Q: The target is a Fur family transcriptional regulator from Ruminococcus.

Target sequence: MKNRNTLQRRLVLETVRRMHNHPTADEIFREIAAENTLISKATVYRNLKILSEQGEILHIPIPDGADCFDFNTKPHYHLECRSCNRVFDVNMPYQSDLCSKIVGCEDFLVESHHIVFSGLCPACRKAAEQRAQLQTTEEPHRKNAE

Starting minibinder: GGSIEIEAKLYPGKDEDGNDRAYLIVYTVKYPNGSEDTFEMLAMRSNPKVMSYVKEPPAILIKLAREEAARQ

Here is the predicted structure of the unmutated complex.
Amino acid sequence: MKNRNTLQRRLVLETVRRMHNHPTADEIFREIAAENTLISKATVYRNLKILSEQGEILHIPIPDGADCFDFNTKPHYHLECRSCNRVFDVNMPYQSDLCSKIVGCEDFLVESHHIVFSGLCPACRKAAEQRAQLQTTEEPHRKNAE
Amino acid sequence: GGSIEIEAKLYPGKDEDGNDRAYLIVYTVKYPNGSEDTFEMLAMRSNPKVMSYVKEPPAILIKLAREEAARQ
């Protein structure tokens, strides 16, 4: 029998399931280390790679940030908030036929697509609106004397 | 049914900063069906409890091993 390392892989998988917040690899490591400071970072990162390749978790490439992981492996889309950099699920029907709509590329085999929207999450949008409203009411008539 | 065997071995290891100040503790778990698993841990060499980790596997390892054995 060959060694399988399934115990630490299961620990990593359960940690992703528990966190619910599209954690990065470093956040997952820190969560495990806070509960068990004896596991190495390299072990956590290797098991995330294996779990993603096995389809047990979803690896979310993030164009302008650290890649994230999601326990929900059903096809779905995400948004990265440009203010807080957190990643959120986007509630829309999955576009399973999107690749078939590409024209002018008949010699290509197009197999998949990935979409990460960019914008503001509800909390950051509300904070930005409150700052704009407060700035308007606090300094409505400031005048440059010079 | 059957018993689970756990063996621990210490190896030299590097801490988070890359310095030779830790041990790598590698546990080998043997299940009744003959299959094996491993579980790895780091402990600082200055930690007075290092030998107790070798003698008594951590509770999380025992829990995971029992769950795996039950699944087999």
């Amino acid at each position: 029998m060959k060694n399988r390392n399934t115990l630490q892989r299961r620990l990593v998988l359960e940690t992703v399931r528990r966190m619910h917040n599209h954690p990065t690899a470093d956040e997952i490591f820190r969560e495990i280390a806070a509960e068990n400071t004896l596991i190495s970072k390299a072990t956590v990162y290797r098991n995330l790679k294996i779990l993603s390749e096995q389809g047990e978790i979803l690896h979310i490439p993030i164009p302008d940030g650290a890649d994230c992981f999601d326990f929900n492996t059903k096809p779905h889309y995400h948004l990265e908030c440009r203010s807080c950099n957190r990643v959120f699920d986007v509630n829309m029907p999955y576009q399973s036929d999107l690749c078939s709509k590409i024209v002018g590329c008949e010699d290509f085999l197009v197999e998949s697509h990935h979409i990460v929207f960019s914008g503001l999450c509800p909390a950051c949008r509300k904070a930005a609106e409150q700052r704009a409203q407060l700035q308007t009411t606090e300094e409505p008539h400031r005048k440059n004397a010079e | 049914g059957g018993s689970i065997e756990i063996e621990a071995k210490l190896y030299p290891g590097k801490d988070e900063d890359g310095n030779d100040r830790a041990y790598l503790i590698v546990y080998t778990v043997k299940y009744p069906n003959g299959s094996e698993d491993t579980f790895e841990m780091l402990a600082m060499r200055s930690n007075p409890k290092v030998m107790s980790y070798v003698k008594e596997p951590p509770a999380i390892l025992i829990k995971l091993a029992r769950e795996e054995a039950a699944r087999q």

A: Every structure and binding outcome here is computed, not measured.

Q: How would S35F/L42F/L64V change the binder's interaction with the target?

A: It is predicted to weaken it, so the start remains the working design. Binder L42 pairs backbones with target L38, binder L64 rests against target L7, R10 and L11, and binder S35 has no lasting contact. The variant cannot be placed reliably, so the cause is unclear, though valine may be too short to replace L64.

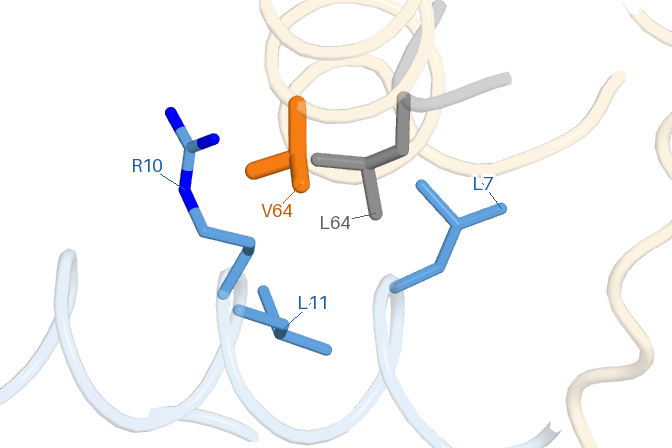
L64V beside target L7, R10 and L11, with the old side chain gray, the new one orange and target residues blue. Each close-up shows one of several predicted models, with close polar atoms joined by dashes; the text goes by what most predictions agree on, which may be fewer bonds.

Q: With D37N/M41K/L64A, would the binder hold on more firmly?

A: No, less firmly in the prediction, and the edits are dropped. Binder D37 hydrogen-bonds to target N5 and T6, while binder M41 and L64 cover target leucines. No dependable complex emerges for the variant. Lost charge at 37 and lost hydrophobic contact at the other sites could each contribute.

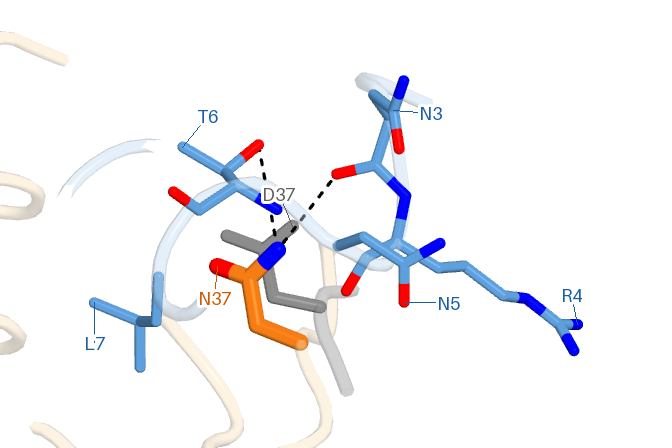
D37N beside the target stretch from N3 to L7.

Q: Tell me plainly whether K63R/R71Y helps or harms binding.

A: It helps predicted binding, and both edits enter the working design. Binder K63 has no steady partner, whereas R63 forms a salt bridge with target E14. Binder R71 sits near the likewise positive target R10, and tyrosine removes that pairing without making a stable contact here. Added attraction, reduced repulsion or both may explain the gain.

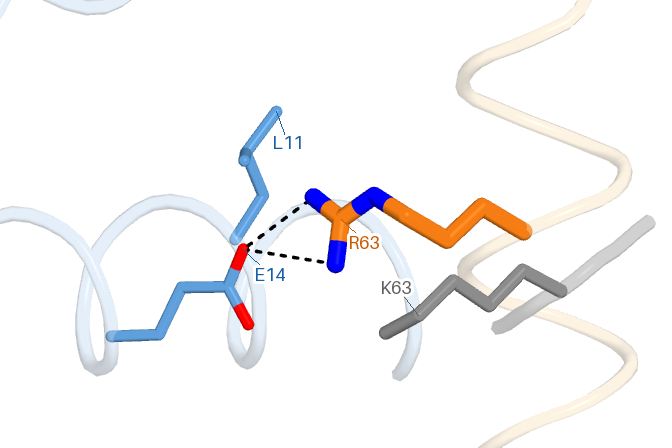
K63R with target L11 and E14.

Q: Briefly: E40D/L64R and binding?

A: Predicted binding is greatly impaired, so neither stays. Binder E40 hydrogen-bonds through its backbone to target Q8, and binder L64 lies against target L7 and L11. The variant's contacts are uncertain, but a charged arginine probably suits those leucines poorly.

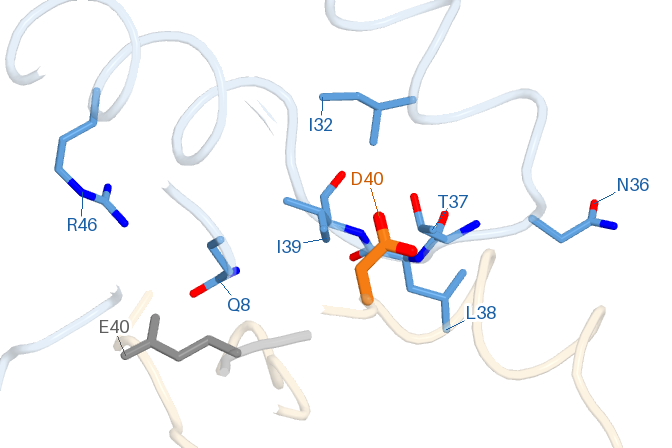
E40D overlaid on the earlier complex, with target residues including Q8, I39 and R46.

Q: Evaluate the effect of D37V/A43P/L64K on affinity.

A: Predicted affinity decreases sharply, and the working design stands. Valine cannot make binder D37's hydrogen bonds to target T6 and L7, and lysine brings charge to the hydrophobic site at binder position 64. Binder A43 only grazes target L38, but proline could distort its strand. Without a reliable structure, these remain inferences.

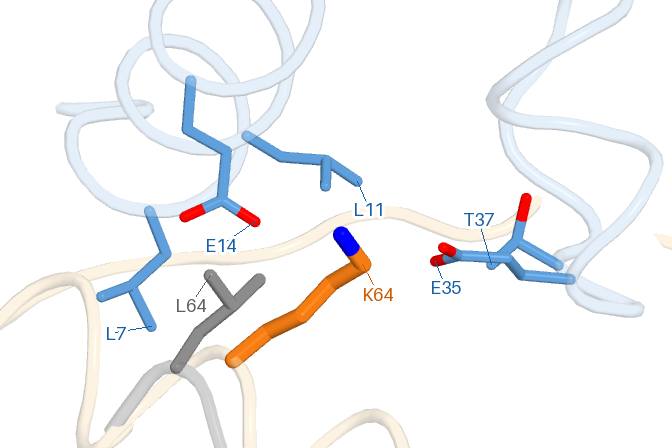
L64K overlaid on the earlier complex, near target L7, L11 and E14.

Q: How would E40D/M41P/E68R change the interaction?

A: It is expected to weaken it greatly, so the set is discarded. Binder M41 contacts target L38, and binder E68 forms a salt bridge with target R10. The variant has no convincing placement. Arginine could turn that attraction into repulsion, and proline, lacking a backbone NH, could disrupt the binder strand.

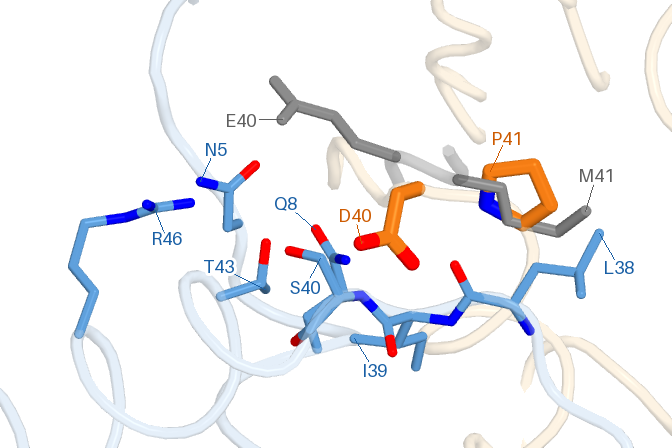
E40D/M41P overlaid on the earlier complex, near target Q8, L38, I39 and S40.

Q: Would N19K/Y31F/E40K give a firmer hold?

A: Yes, the modelled hold is firmer, and all three are carried forward. Binder Y31 only brushes target L7, while F31 settles against it, plausibly a better hydrophobic match. Binder K40 retains the backbone bond to target Q8, and position 19 stays out of steady contact.

Elsewhere, binder E16, F39 and L42 gain contacts with target F29, T37 and L38, respectively. Binder M41 and Y53 leave target L38, and binder D37 loses its bond to the target T6 backbone. No single edit can take the credit.

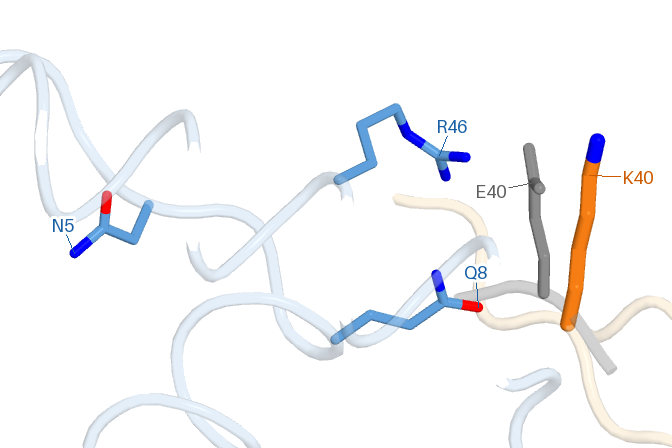
E40K with target N5, Q8 and R46.

Q: Does P58A/L64F help or harm?

A: It harms predicted binding badly and is not kept. Binder P58 lightly touches target T37, and binder L64 sits against target L11. The variant's arrangement is unresolved. Phenylalanine may be too bulky despite being hydrophobic, or losing proline may loosen the loop before the binder's second helix.

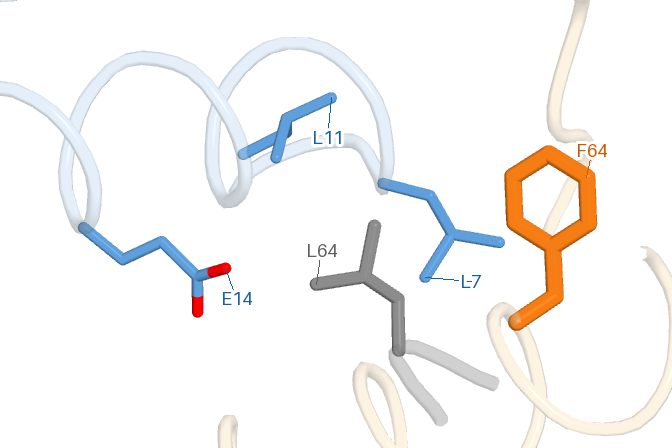
L64F overlaid on the earlier complex, beside target L7, L11 and E14.

Q: In brief, what does E16D/D17E/I60N do to binding?

A: It improves predicted binding, and the variant becomes the working design. Binder I60 contacts target L11 and T37. Asparagine keeps the L11 contact and hydrogen-bonds to target E35 and T37, suggesting that this spot rewards a small polar group.

In the binder loop, D16 keeps target K41 but loses target F29, while position 17 has no steady partner either way. Binder M41 and Y53 regain target L38 as binder L42 stops packing against it, and binder P58 settles onto target T37. The new hydrogen bonds are a likely contributor, though the trial does not isolate them.

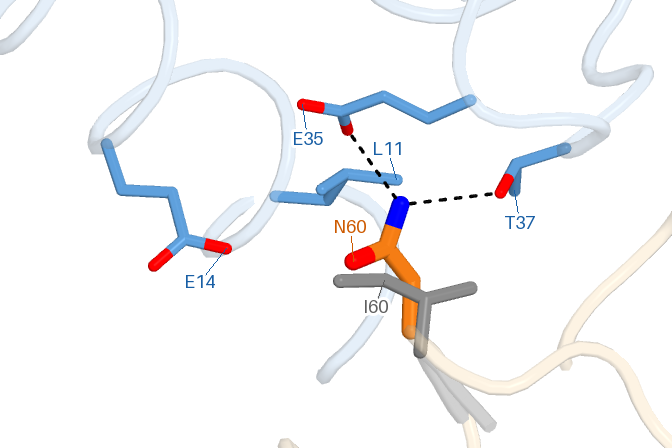
I60N among target L11, E14, E35 and T37.

Q: What is the effect of K40E/N60F on affinity?

A: Computed affinity decreases steeply, so both are dropped. Binder position 40 keeps its backbone bond to target Q8. Binder F60 touches target T37 but gives up asparagine's hydrogen bonds and the contact with target L11, while binder F39 and M41 lose target T37. These losses may explain the drop, although the charge reversal could also matter.

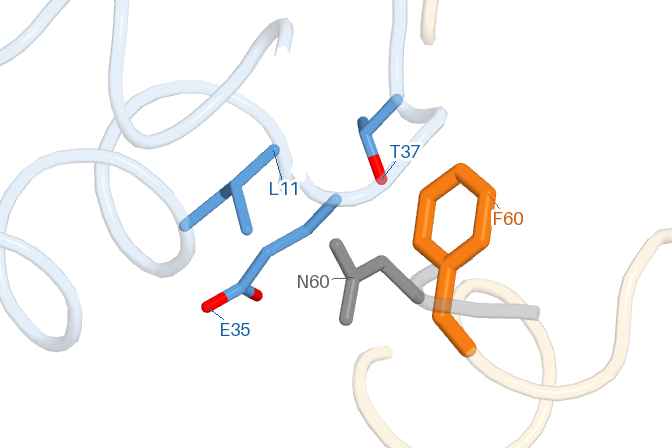
N60F with target L11, E35 and T37.

Q: How would D16H/F39Y/L42Q change the interaction?

A: It would weaken it markedly, by prediction, and the working design is unchanged. Binder F39 nestles among target L7, Q8, L11, T37 and I39, whereas tyrosine keeps only Q8 and L11. Its hydroxyl may fit this largely hydrophobic site poorly. Binder H16 also loses target K41, and binder Q42 keeps the backbone pairing but loses target S40.

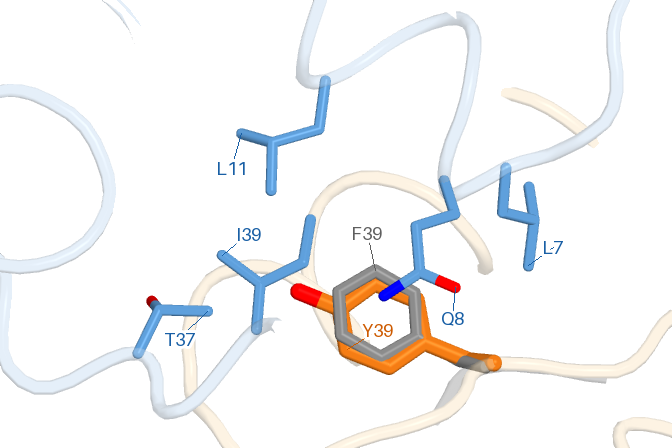
F39Y among target L7, Q8, L11, T37 and I39.

Q: With K40Y/K49D/V50D, would the binder grip more firmly?

A: No, the predicted grip is far looser, and none is retained. Binder K40 bonds to target Q8 through its backbone, and binder K49 and V50 have no regular target partners. The variant yields no trustworthy complex, and the contacts do not explain the loss.

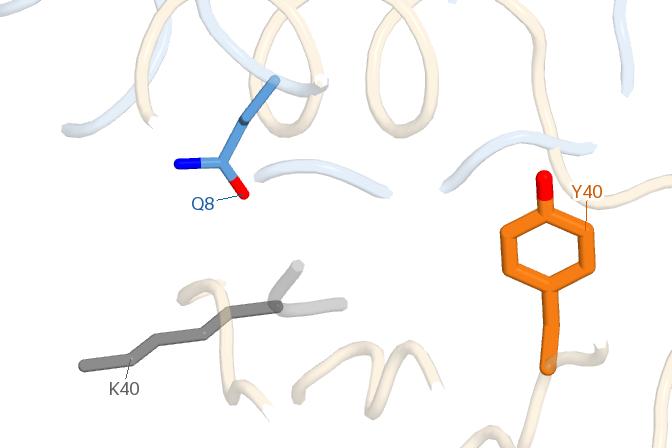
K40Y overlaid on the earlier complex, beside target Q8.

Q: Plainly, does T38S/N60I/Y71R help or harm?

A: It does large harm to predicted binding and is set aside. Binder I60 touches target L11 and T37 without asparagine's hydrogen bonds. Binder Y71, which by now leans on target R4, becomes an arginine close to target R10, and binder E68 loses its salt bridge to target R4. Binder position 38 gains only a glancing contact with target Q8. Undoing the earlier edits at 60 and 71 is the likelier cause.

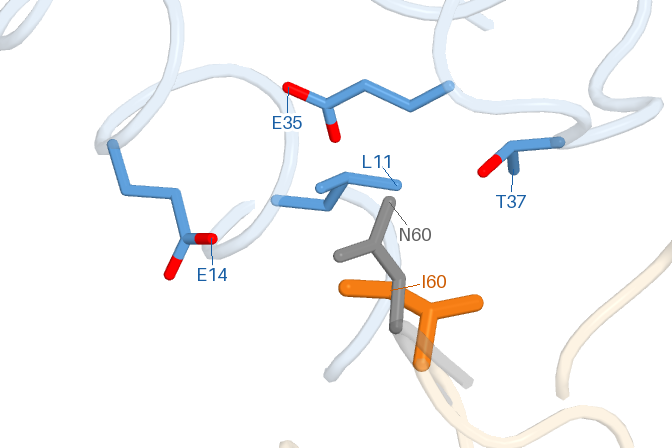
N60I with target L11, E14, E35 and T37.

Q: Briefly: L42R/A65G/E68H and binding?

A: Modelled binding is severely impaired, so these are left out. Binder R42 loses the backbone pairing with target L38. Binder H68 touches target T6 and L7 but lacks glutamate's salt bridges to target R4 and R10. Either loss could be costly. Binder position 65 skims target L7 before and after, though glycine may destabilize the helix.

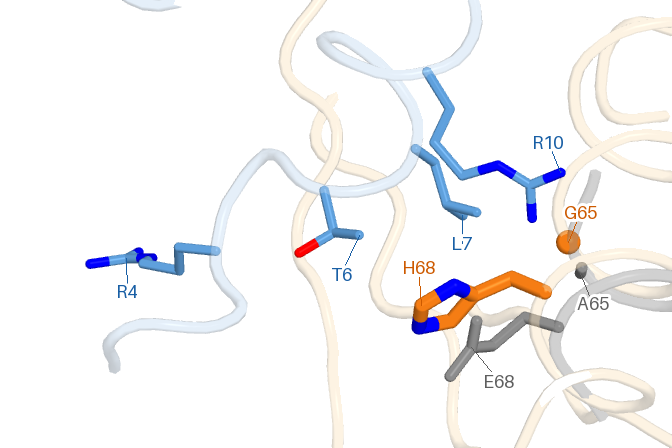
E68H/A65G with target R4, T6, L7 and R10.

Q: Evaluate P58N/N60Y/Y71K for affinity.

A: Expected affinity falls a long way, and the working design stays. Binder P58 and N60 both engage target T37, and binder Y71 meets target R4. The new contacts cannot be assigned with confidence. Tyrosine may be too large for position 60, and lysine returns positive charge near the target's arginines.

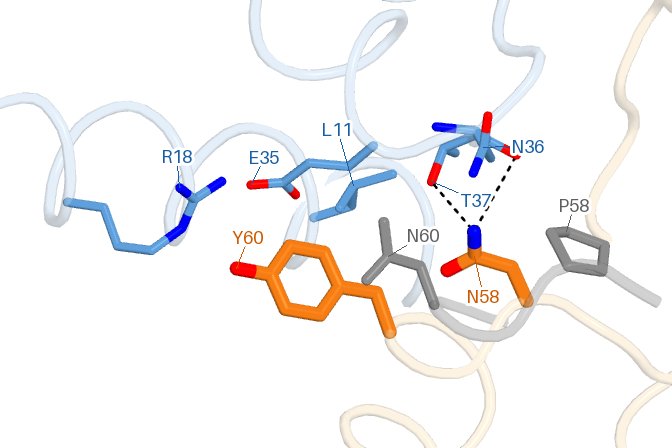
N60Y/P58N with target residues including L11, E35, N36 and T37.

Q: How would D37N/N47Q alter the interaction?

A: It is predicted to weaken it greatly, and neither is adopted. Binder D37 hydrogen-bonds to the backbone of target L7, while binder N47 hardly reaches target L38. No clear bound arrangement results. Both trials containing D37N lose ground, suggesting that the charged carboxylate is the better partner for that backbone, though neither tests it alone.

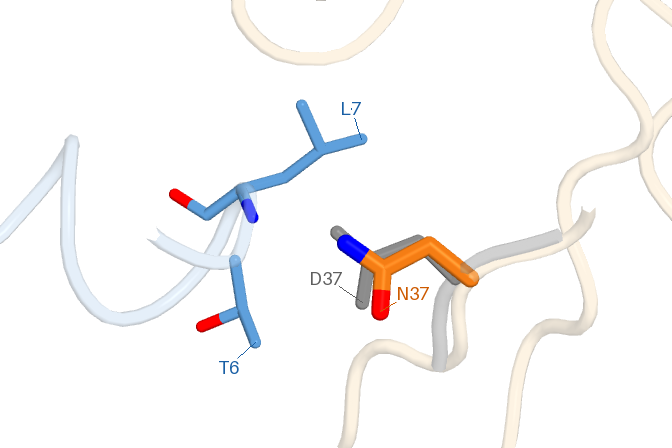
D37N overlaid on the earlier complex, beside target T6 and L7.

Q: Would L42Q/N47L/N60Y hold the target more firmly?

A: No, much less firmly in the prediction, so it is discarded. The edits replace binder L42 beside target S40, binder N47 at the fringe of target L38, and binder N60 between target E35 and T37. The variant's placement is uncertain, but the result fits the idea that a large ring cannot stand in for that asparagine.

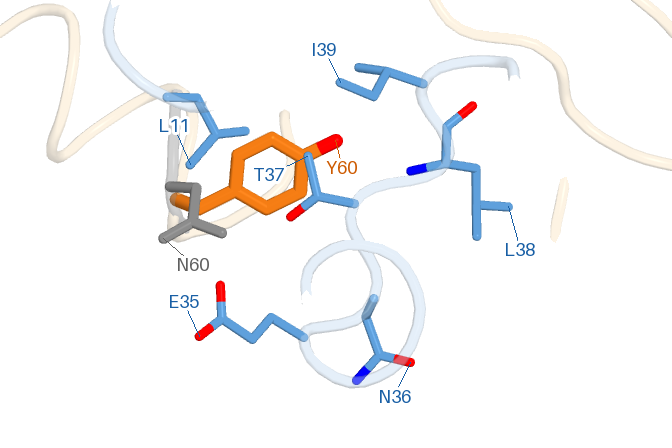
N60Y overlaid on the earlier complex, near target L11, E35 and T37.

Q: Which design comes out best?

A: The one carrying E16D/D17E/N19K/Y31F/E40K/I60N/K63R/R71Y. Its predicted binding is far better than the start's, and its interface is modelled with confidence.

Its sequence: GGSIEIEAKLYPGKDDEGKDRAYLIVYTVKFPNGSEDTFKMLAMRSNPKVMSYVKEPPANLIRLAREEAAYQ

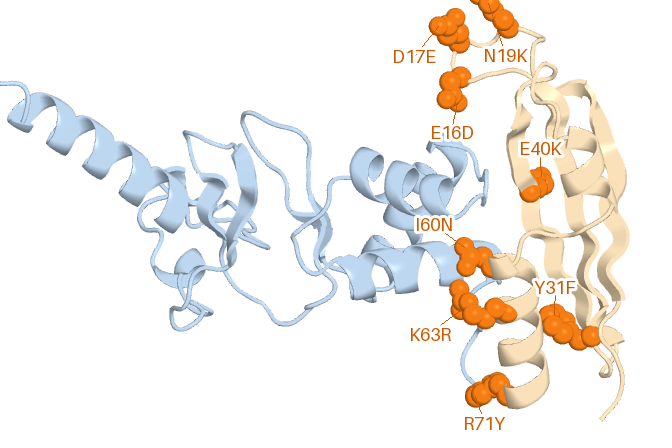
The whole final complex, with the target pale blue, the binder pale orange and side chains that differ from the start as orange spheres.

Q: What does this target want from a binder?

A: The predictions favor a hydrophobic center, with binder V29, F31, F39 and L64 covering the patch around target L7 and L11, and binder M41 and Y53 against target L38. Along the binder's third strand, they favor aspartate at 37 for the target backbone, and intact backbone bonds from positions 40 and 42 to target Q8 and L38.

On the binder's second helix, they favor matched polar groups: asparagine at 60 for target E35 and T37, arginine at 63 for target E14, glutamate at 68 for target R4 and R10, and an uncharged tyrosine at 71.

They disfavor charge or a change of size at binder position 64, aromatic or purely hydrophobic residues at 60, a hydroxyl on F39, replacing L42, proline in the third strand, and positive charge facing target R10. Since every trial combines edits, each of these preferences is an inference.